# Antibody recognition of a barstar barnase inhibitor

The target was the barstar barnase inhibitor from Mucilaginibacter gotjawali.

Target sequence: MEMNRIRFEETPRLYNPSLAFVAHLSGVTNKETLLSTLCKELKFPNYFGFNWDALYDLLRDFDWIKERRIVLVHDTLPILDYENLYTYVEILYDSVYDWKDDENHYLEVVFPKDCESIVKEILDNKINPAL

Starting antibody Fv, numbered sequentially along each chain: VH: EVQLVESGGGLVQPGGSLRLSCAASGFTISSYRMHWVRQAPGKGLEWVASISLDLDSIYYADSVKGRFTISADTSKNTAYLQMNSLRAEDTAVYYCARFTLKVAGAGITYSSYWGQGTLVTVSS VL: DIQMTQSPSSLSASVGDRVTITCRASQSISNFLAWYQQKPGKAPKLLIYSADTLESGVPSRFSGSRSGTDFTLTISSLQPEDFATYYCQQQPFGKTPTTFGQGTKVEIK

Structure prediction before any mutation:
């Protein structure tokens, strides 16, 4: 697994690489706020449907963003139930991997370092599902 | 405060049908996975079914697939278990439950809320 | 798909005894295991979650531990109110449904 595009940082709010579109998320406490905050910070177009499927589609598009490198930084991990967090991390993982080297964009995702074990547990379960 | 109240249990003949209701208060059922768990007299706990409206996701135990249907009505904040083709081995107290594993920062918490149960007796 | 094997199915003990109940998962469930106490005519009551975390309001004589897929509930000094049936539960996580062990009845000797 090539995971240099999913990163864990001690101080995510300070992660601001040059030559990139950088979006920062913090203070998210439910799914509705997560989707609205993503819409604002990633500048989603007005046709965004505010659901998981709509998020999945837009994270593979980015035609409204000029920069090729797009970085989504979680200053804090969203406070969600495990099933919704699992779905969110799954969408992010798939979106990161689905961008090919010859495409107009690529996505990087940053999480807080102290959440690494939880995020990696979800990623392990996605790769090796029990069901 | 979270409360779950089951209703709709009773005596029914084999092959019959019943609909159980679980009225929820203190939270919105569209935001949480709801479960049905049953317990036959003198026996252990058996998970039956779950629904998440938020995730558009439904699961059933193999023992009830094709006979039971879980659903929810957000306007009434109520979950349902439609039980068809009932058998003697379906005789049990049926509990509605909310099991939530929540992630906050690096920490994980678990909450478990149960109703009082409703008795279903399948007897000829 | 995951089976929870709980042992013993019953035990007899006296007030003050140390009681140990075990639960084995058929595959890894991380630490996502809960312990419940159930008294006749009542819904189960959560005691311990995530293998070793004591639920609020539960006496400190209850403790939980994990070794791989083996989980243990311990009551350090059994009290009269502890005579009940105990269940382990695989806590729902990811896309995995929940399952319960078959229970352990703790009876007065």
């Amino acid at each position: 697994m090539e995971m240099n595009r999913i990163r864990f940082e001690e101080t995510p709010r300070l992660y601001n690489p040059s030559l990139a579109f950088v979006a920062h998320l913090s203070g998210v406490t439910n799914k509705e706020t997560l989707l609205s905050t993503l819409c604002k910070e990633l500048k989603f177009p007005n046709y965004f449907g505010f659901n998981w499927d709509a998020l999945y589609d837009l994270l593979r598009d980015f035609d409204w963003i000029k920069e090729r490198r797009i970085v989504l930084v979680h200053d804090t991990l969203p406070i969600l139930d495990y099933e919704n967090l699992y779905t969110y991390v799954e969408i992010l993982y798939d979106s990161v991997y689905d961008w090919k080297d010859d495409e107009n964009h690529y996505l990087e995702v940053v999480f807080p370092k102290d959440c690494e074990s939880i995020v990696k547990e979800i990623l392990d379960n996605k790769i090796n599902p029990a069901l | 405060e979270v409360q779950l109240v089951e209703s709709g249990g009773g005596l029914v003949q084999p092959g019959g049908s019943l609909r159980l209701s679980c009225a929820a208060s203190g939270f919105t059922i569209s935001s949480y996975r709801m479960h049905w768990v049953r317990q036959a007299p003198g026996k252990g706990l058996e998970w039956v079914a779950s629904i998440s409206l938020d995730l558009d996701s439904i699961y059933y135990a193999d023992s009830v697939k094709g006979r039971f249907t879980i659903s929810a009505d957000t306007s009434k904040n109520t979950a349902y278990l439609q039980m068809n083709s009932l058998r003697a081995e379906d005789t049990a107290v049926y509990y509605c439950a909310r099991f939530t594993l929540k992630v906050a920062g690096a920490g994980i918490t678990y909450s478990s809320y149960w109703g009082q149960g409703t008795l279903v007796t399948v007897s000829s | 798909d995951i089976q929870m094997t709980q042992s013993p199915s019953s035990l007899s003990a006296s007030v003050g005894d140390r009681v140990t109940i075990t639960c084995r998962a058929s595959q890894s469930i991380s630490n996502f295991l809960a312990w419940y106490q159930q008294k006749p005519g009542k819904a189960p009551k959560l005691l311990i979650y995530s293998a070793d975390t004591l639920e609020s309001g539960v006496p400190s004589r209850f403790s939980g531990s994990r070794s791989g897929t083996d989980f243990t509930l311990t009551i350090s000094s059994l009290q009269p109110e502890d005579f009940a049936t105990y269940y382990c539960q695989q806590q729902p996580f990811g896309k995995t449904p929940t399952t319960f062990g078959q229970g352990t009845k703790v009876e007065i000797k």

All structures and binding outcomes here are computed predictions, with no measured affinities behind them.

## 1. VL G94->N and P97->A

With VL G94->N and P97->A, the binder was predicted to bind about as strongly as the starting design. N94, like the glycine, only grazed target Y82, E83 and Y86, and position 97 made no lasting contact in either form. The starting sequence remained the working design.

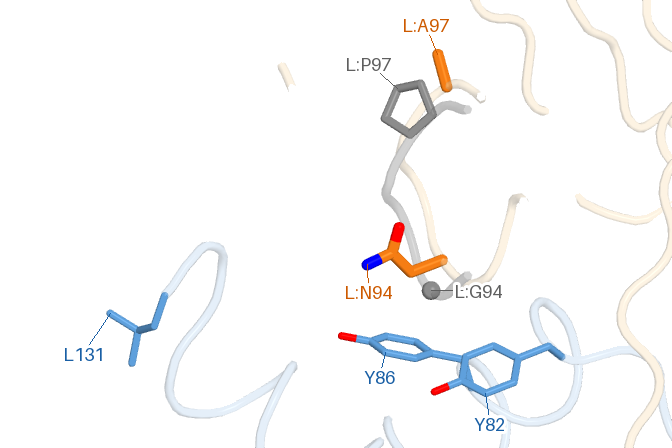
VL G94->N and P97->A near target Y82, Y86 and L131, with old side chains gray, new ones orange and target residues blue. In every panel, a dashed line is a polar contact in that particular model; a bond that most other predictions lack is treated as absent in the text.

## 2. VL F32->K and P92->F

Swapping VL F32->K and P92->F raised the predicted affinity. F32 had rested against target Y82 and E121. Lysine, with its hydrocarbon stem and charged tip, kept the Y82 contact and formed a salt bridge with E121. F92 reached target E83, which the proline had not engaged, while VL F93 lost its packing with Y82. Either new interaction could explain the gain, and both swaps were kept.

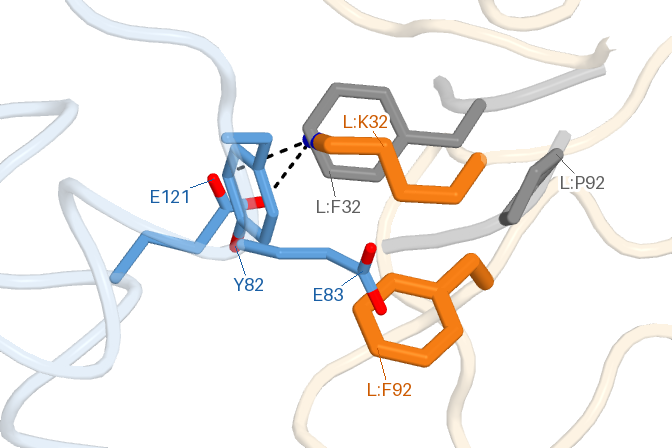
VL F32->K and P92->F with target Y82, E83 and E121.

## 3. VL G94->I

For VL G94->I, the binding outlook was likely neutral. Isoleucine settled against target Y82 and Y86, which glycine had only brushed. However, VL F93 lost contact with target N125, and VL K95 stopped leaning on Y86. The gains and losses may have cancelled, and the swap was not kept.

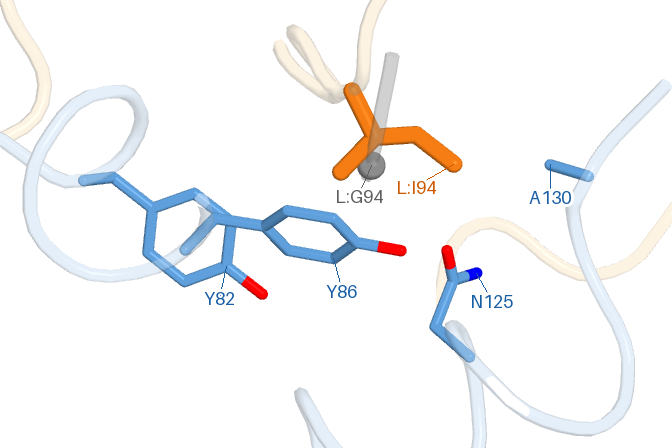
VL G94->I with target Y82, Y86, N125 and A130.

## 4. VH Y110->L

The VH Y110->L variant was predicted to bind tighter than the working design. Neither residue made persistent contact with the target, but VH K102, in the same CDR-H3 loop, gained packing against target I79. The leucine may have acted indirectly by changing how the loop sat. It was carried forward.

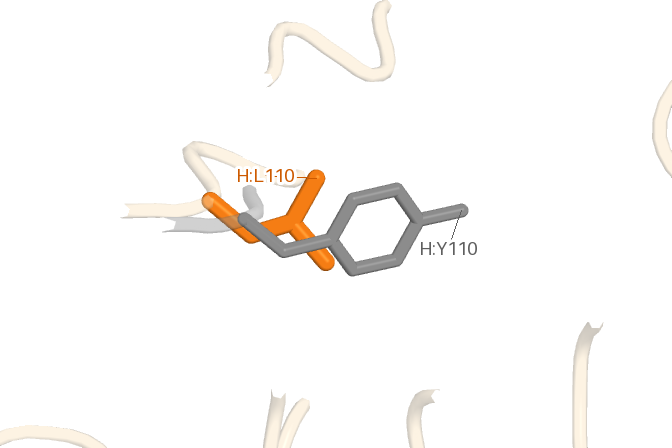
VH Y110->L, with no target residue near enough to draw.

## 5. VH L101->V

After VH L101->V, the binder was expected to bind far more loosely. Both residues lay against target Y82 and formed a backbone-to-backbone hydrogen bond with it, so the contacts did not explain the loss. Valine is shorter and branches closer to the main chain, and it perhaps fitted the tyrosine less snugly. Leucine stayed.

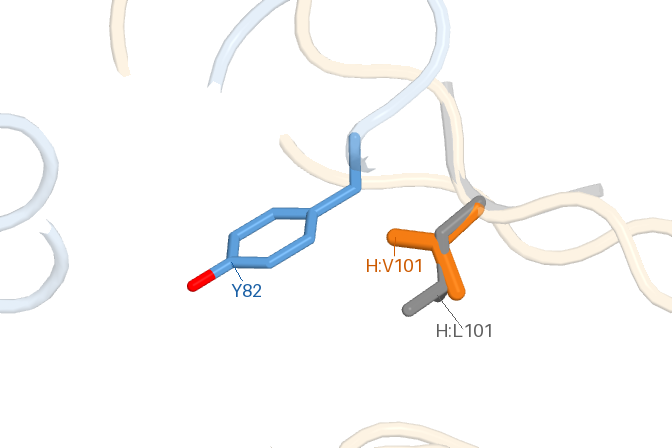
VH L101->V beside target Y82.

## 6. VH T100->R and VL F93->W

Evaluated together, VH T100->R and VL F93->W gave much weaker predicted binding. T100 had been at the fringe of target D81, and F93 had lain against target E121. The variant could not be placed reliably on the target, so its contacts were unknown. Both replacements were larger and may have crowded the interface, but neither could be singled out. Both were dropped.

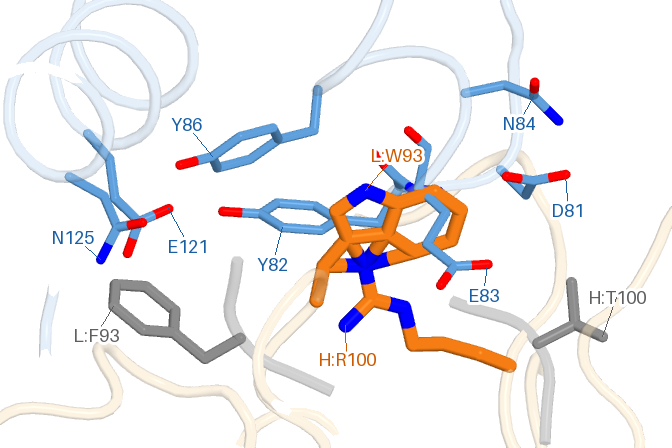
VL F93->W and VH T100->R laid onto the earlier design's pose, with target D81, Y82, E83, N84, Y86, E121 and N125.

## 7. VH K102->I

The effect of VH K102->I was a rise in computed affinity. The lysine had lain against target I79, whereas isoleucine lay against D81. Packing of VH D54 with target K31 and of VH L55 with target T87 was lost, so the contacts alone did not account for the gain. The lysine had formed no salt bridge, and a compact, branched residue may have better supported the extended backbone between VH L101 and V103. I102 joined the working design.

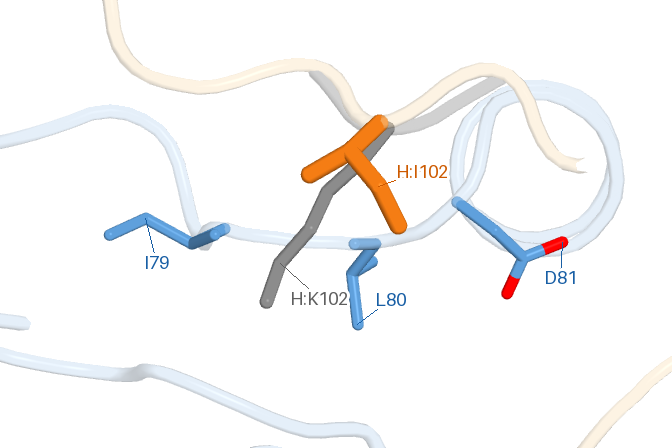
VH K102->I with target I79, L80 and D81.

## 8. VH V103->I and VL F92->L

The outlook for binding with VH V103->I and VL F92->L was likely strongly negative. Like valine, I103 hydrogen-bonded backbone to backbone with target L80 and nestled among Y82, L85 and I118. VL position 92 went from skimming target Y82 and E83 to skimming N125. VL F93 gained contact with E83, and VH D54 moved away from the like charge of target D81.

These shifts offered no clear cause for so large a loss. The extra methyl group may have overfilled a snug site, or the aromatic ring may have been supporting CDR-L3. Neither swap was kept.

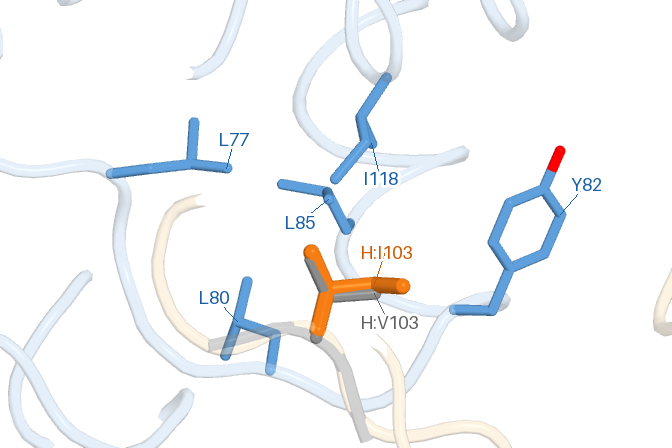
VH V103->I among target L77, L80, Y82, L85 and I118.

## 9. VH G105->N

Set against the working design, the VH G105->N variant was predicted to bind more weakly. Glycine had only light contact with target L77, C115 and I118. Asparagine hydrogen-bonded to the L77 backbone and pressed against C115, while VL F93 gained contact with target N125. Since added contacts did not help, the loop may have depended on a backbone shape that glycine adopts most easily. G105 stayed.

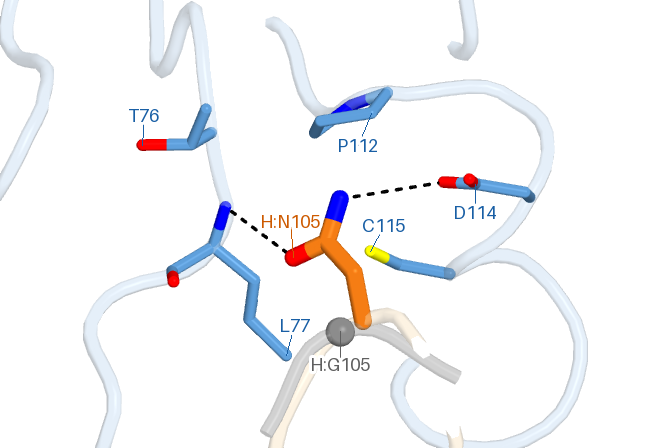
VH G105->N with target T76, L77, P112, D114 and C115.

## 10. VH G105->W and VL S30->K

After VH G105->W and VL S30->K, binding was likely much looser. Tryptophan found no stable contact where glycine had brushed the target. VL K30 gave up the serine's hydrogen bond to target E121 and only grazed N125.

VH D54 lost its salt bridge with target K31 and its hydrogen bond to N84, although it also drew away from D81. New packing of VH D54, L55 and T100 against target K31, T87 and D81, respectively, evidently did not compensate. The result fitted a preference for glycine at VH 105, but the lysine could have contributed. Both swaps were discarded.

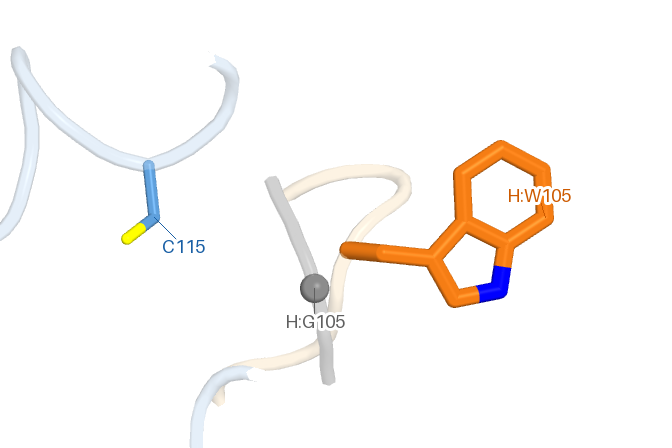
VH G105->W with target C115.

## 11. VH A106->Y

With VH A106->Y, the binder was modelled as weaker than the working design. Alanine had sat at the edge of target D114, C115 and I118. Tyrosine made firmer contact with D114, but VH I108 came away from I118. Trading a hydrophobic contact for a ring beside an acidic side chain was probably a poor exchange. Alanine was retained.

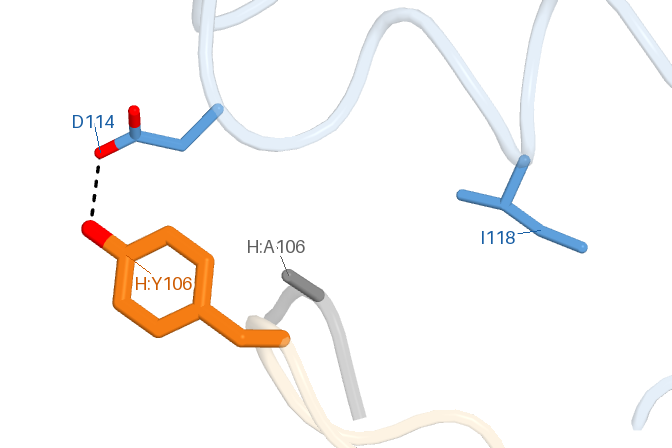
VH A106->Y with target D114 and I118.

## 12. VH L55->R

Introducing VH L55->R lowered the predicted affinity. Leucine had lain across target E83 and N84. Arginine still touched E83, formed a salt bridge with it and hydrogen-bonded to N84. Meanwhile, VH D54 lost its own bond to N84 and moved away from target D81.

Because VH R33 already paired with E83, another positive charge may have added little, and leucine's nonpolar cover may have been worth more than the polar bonds. L55 stayed.

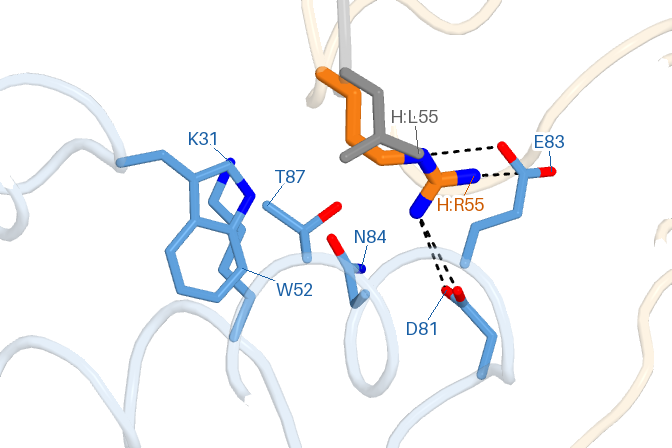
VH L55->R with target K31, W52, D81, E83, N84 and T87.

## 13. VL G94->Q and K95->D

For VL G94->Q with K95->D, the binding forecast was roughly neutral. K95 had rested on target Y86 and formed a salt bridge with E90, and aspartate did neither. Q94 took up contact with Y86, which glycine had only skimmed. Either the glutamine made up for the loss or the salt bridge contributed little. The working design was unchanged.

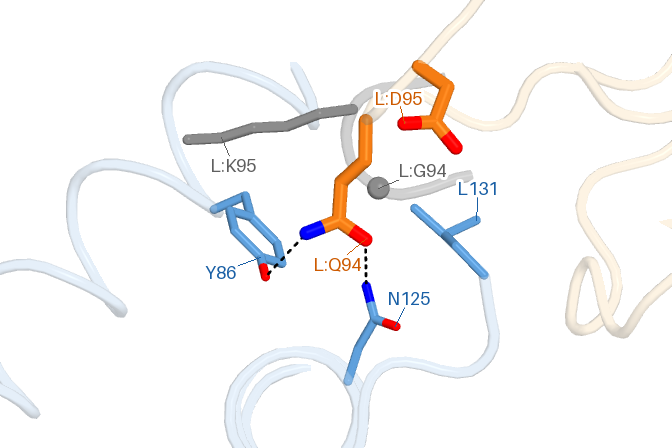
VL G94->Q and K95->D, with the old binder laid onto the new pose, near target Y86, N125 and L131.

## 14. VH I102->Y and VL G94->M

The variant carrying VH I102->Y and VL G94->M was predicted to bind far more weakly than the working design. I102 had lain against target D81, and G94 had been close to Y82, Y86 and N125, but no dependable bound arrangement emerged for the variant. The earlier tolerance of VL 94 made the bulky tyrosine the likelier cause, although it was not tested alone. Neither swap was kept.

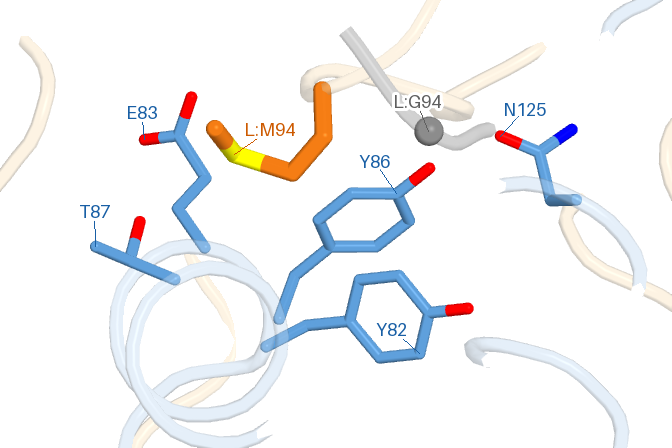
VL G94->M laid onto the earlier design's pose, with target Y82, E83, Y86, T87 and N125.

## 15. VH L55->N and A106->G

After VH L55->N and A106->G, the binder likely held the target more loosely. N55 exchanged leucine's packing against target E83 and N84 for a hydrogen bond to E83. G106, like alanine, only brushed target D114, C115 and I118. As in step 12, a polar residue at VH 55 accompanied a loss, though glycine's added flexibility could also have mattered. Both swaps were set aside.

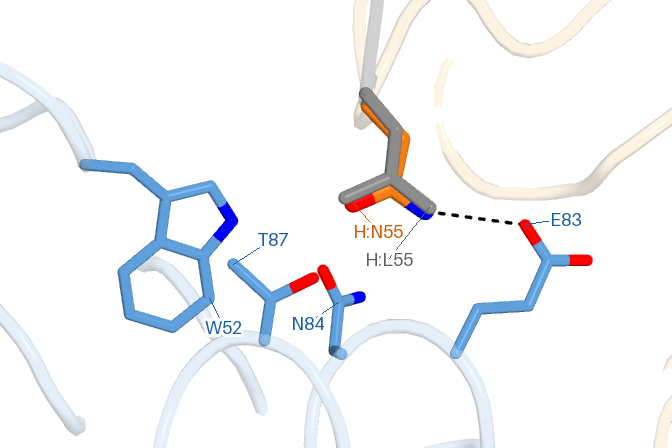
VH L55->N with target W52, E83, N84 and T87.

## 16. VL S30->Y and Q91->E

Evaluated as a pair, VL S30->Y and Q91->E gave stronger predicted binding than the working design. Serine had hydrogen-bonded to target E121. Tyrosine spread along the helix at E121, D124 and N125, hydrogen-bonding to D124 and to the N125 backbone. VH I108 shifted from target I118 to Y82, which VL F93 also engaged.

Position 91 stayed off the target in both forms. The tyrosine's broad ring and polar tip offered the more direct explanation, but an indirect effect of E91 could not be excluded. Both swaps were kept.

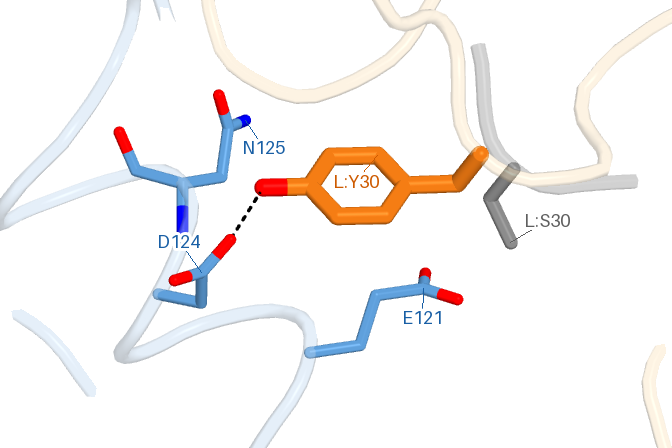
VL S30->Y with target E121, D124 and N125.

## 17. VL F93->D

Swapping VL F93->D reduced the computed affinity. Phenylalanine had touched both target Y82 and N125, while aspartate reached only Y82. VL Y30 also lost its packing with target D124 and its bond to the N125 backbone. The ring may have braced Y30, and a negative charge was probably ill suited to this acidic surface. F93 stayed.

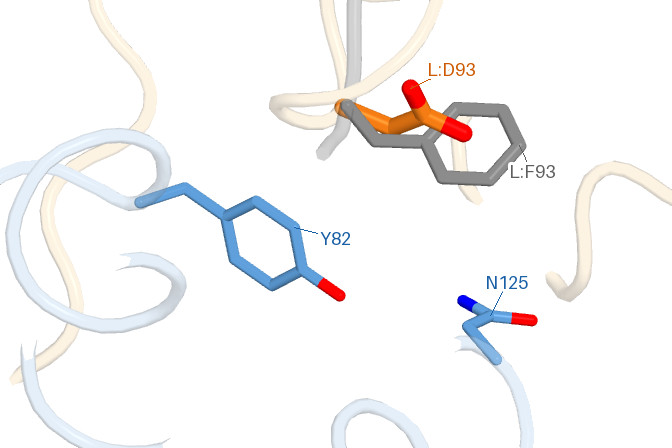
VL F93->D with target Y82 and N125.

## What the target wants from a binder

The best design came from step 16 and carried VH K102->I and Y110->L with VL S30->Y, F32->K, Q91->E and P92->F. It was predicted to bind far better than the start, with a confidently modelled interface.

Final sequence: VH: EVQLVESGGGLVQPGGSLRLSCAASGFTISSYRMHWVRQAPGKGLEWVASISLDLDSIYYADSVKGRFTISADTSKNTAYLQMNSLRAEDTAVYYCARFTLIVAGAGITLSSYWGQGTLVTVSS VL: DIQMTQSPSSLSASVGDRVTITCRASQSIYNKLAWYQQKPGKAPKLLIYSADTLESGVPSRFSGSRSGTDFTLTISSLQPEDFATYYCQQEFFGKTPTTFGQGTKVEIK

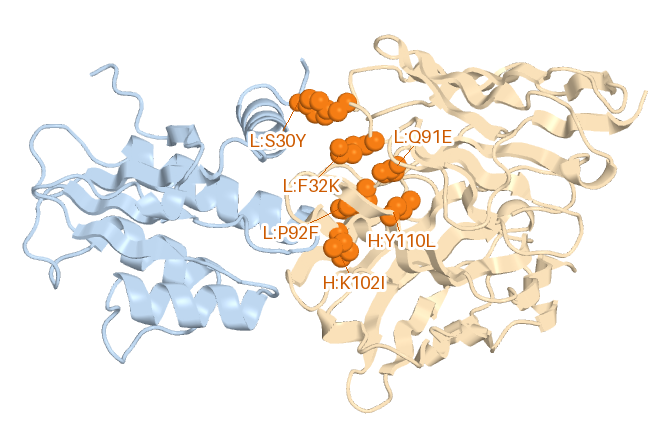
The final complex, with the target pale blue, the binder pale orange and side chains that differ from the start as orange spheres.

The predictions favored an interface centered on target Y82, surrounded by VH L101, V103 and I108 and VL K32 and F93. VH L101 and V103 also paired their backbones with target Y82 and L80. This stretch appeared to need closely fitted aliphatic residues: leucine at VH 101, isoleucine at 102 and probably valine at 103. Beyond it, the models preferred glycine at VH 105, alanine at 106 and, away from the target, leucine at 110.

Around that center, the favored design matched charges, with VH R33 facing target E83, VH D54 facing K31 and VL K32 facing E121. The bridge from VL K95 to target E90 seemed less essential. Leucine suited VH 55, over target E83 and N84. Phenylalanine suited VL 93, and the aromatics at VL 30 and 92 each arrived in a beneficial pair of swaps.

The predictions argued against shortening VH L101, enlarging VH 105 or 106, making VH 55 polar or placing an acid at VL 93. Filling out VL 94 brought no gain. New hydrogen bonds and salt bridges were not enough in themselves, particularly when neighboring residues lost their hold.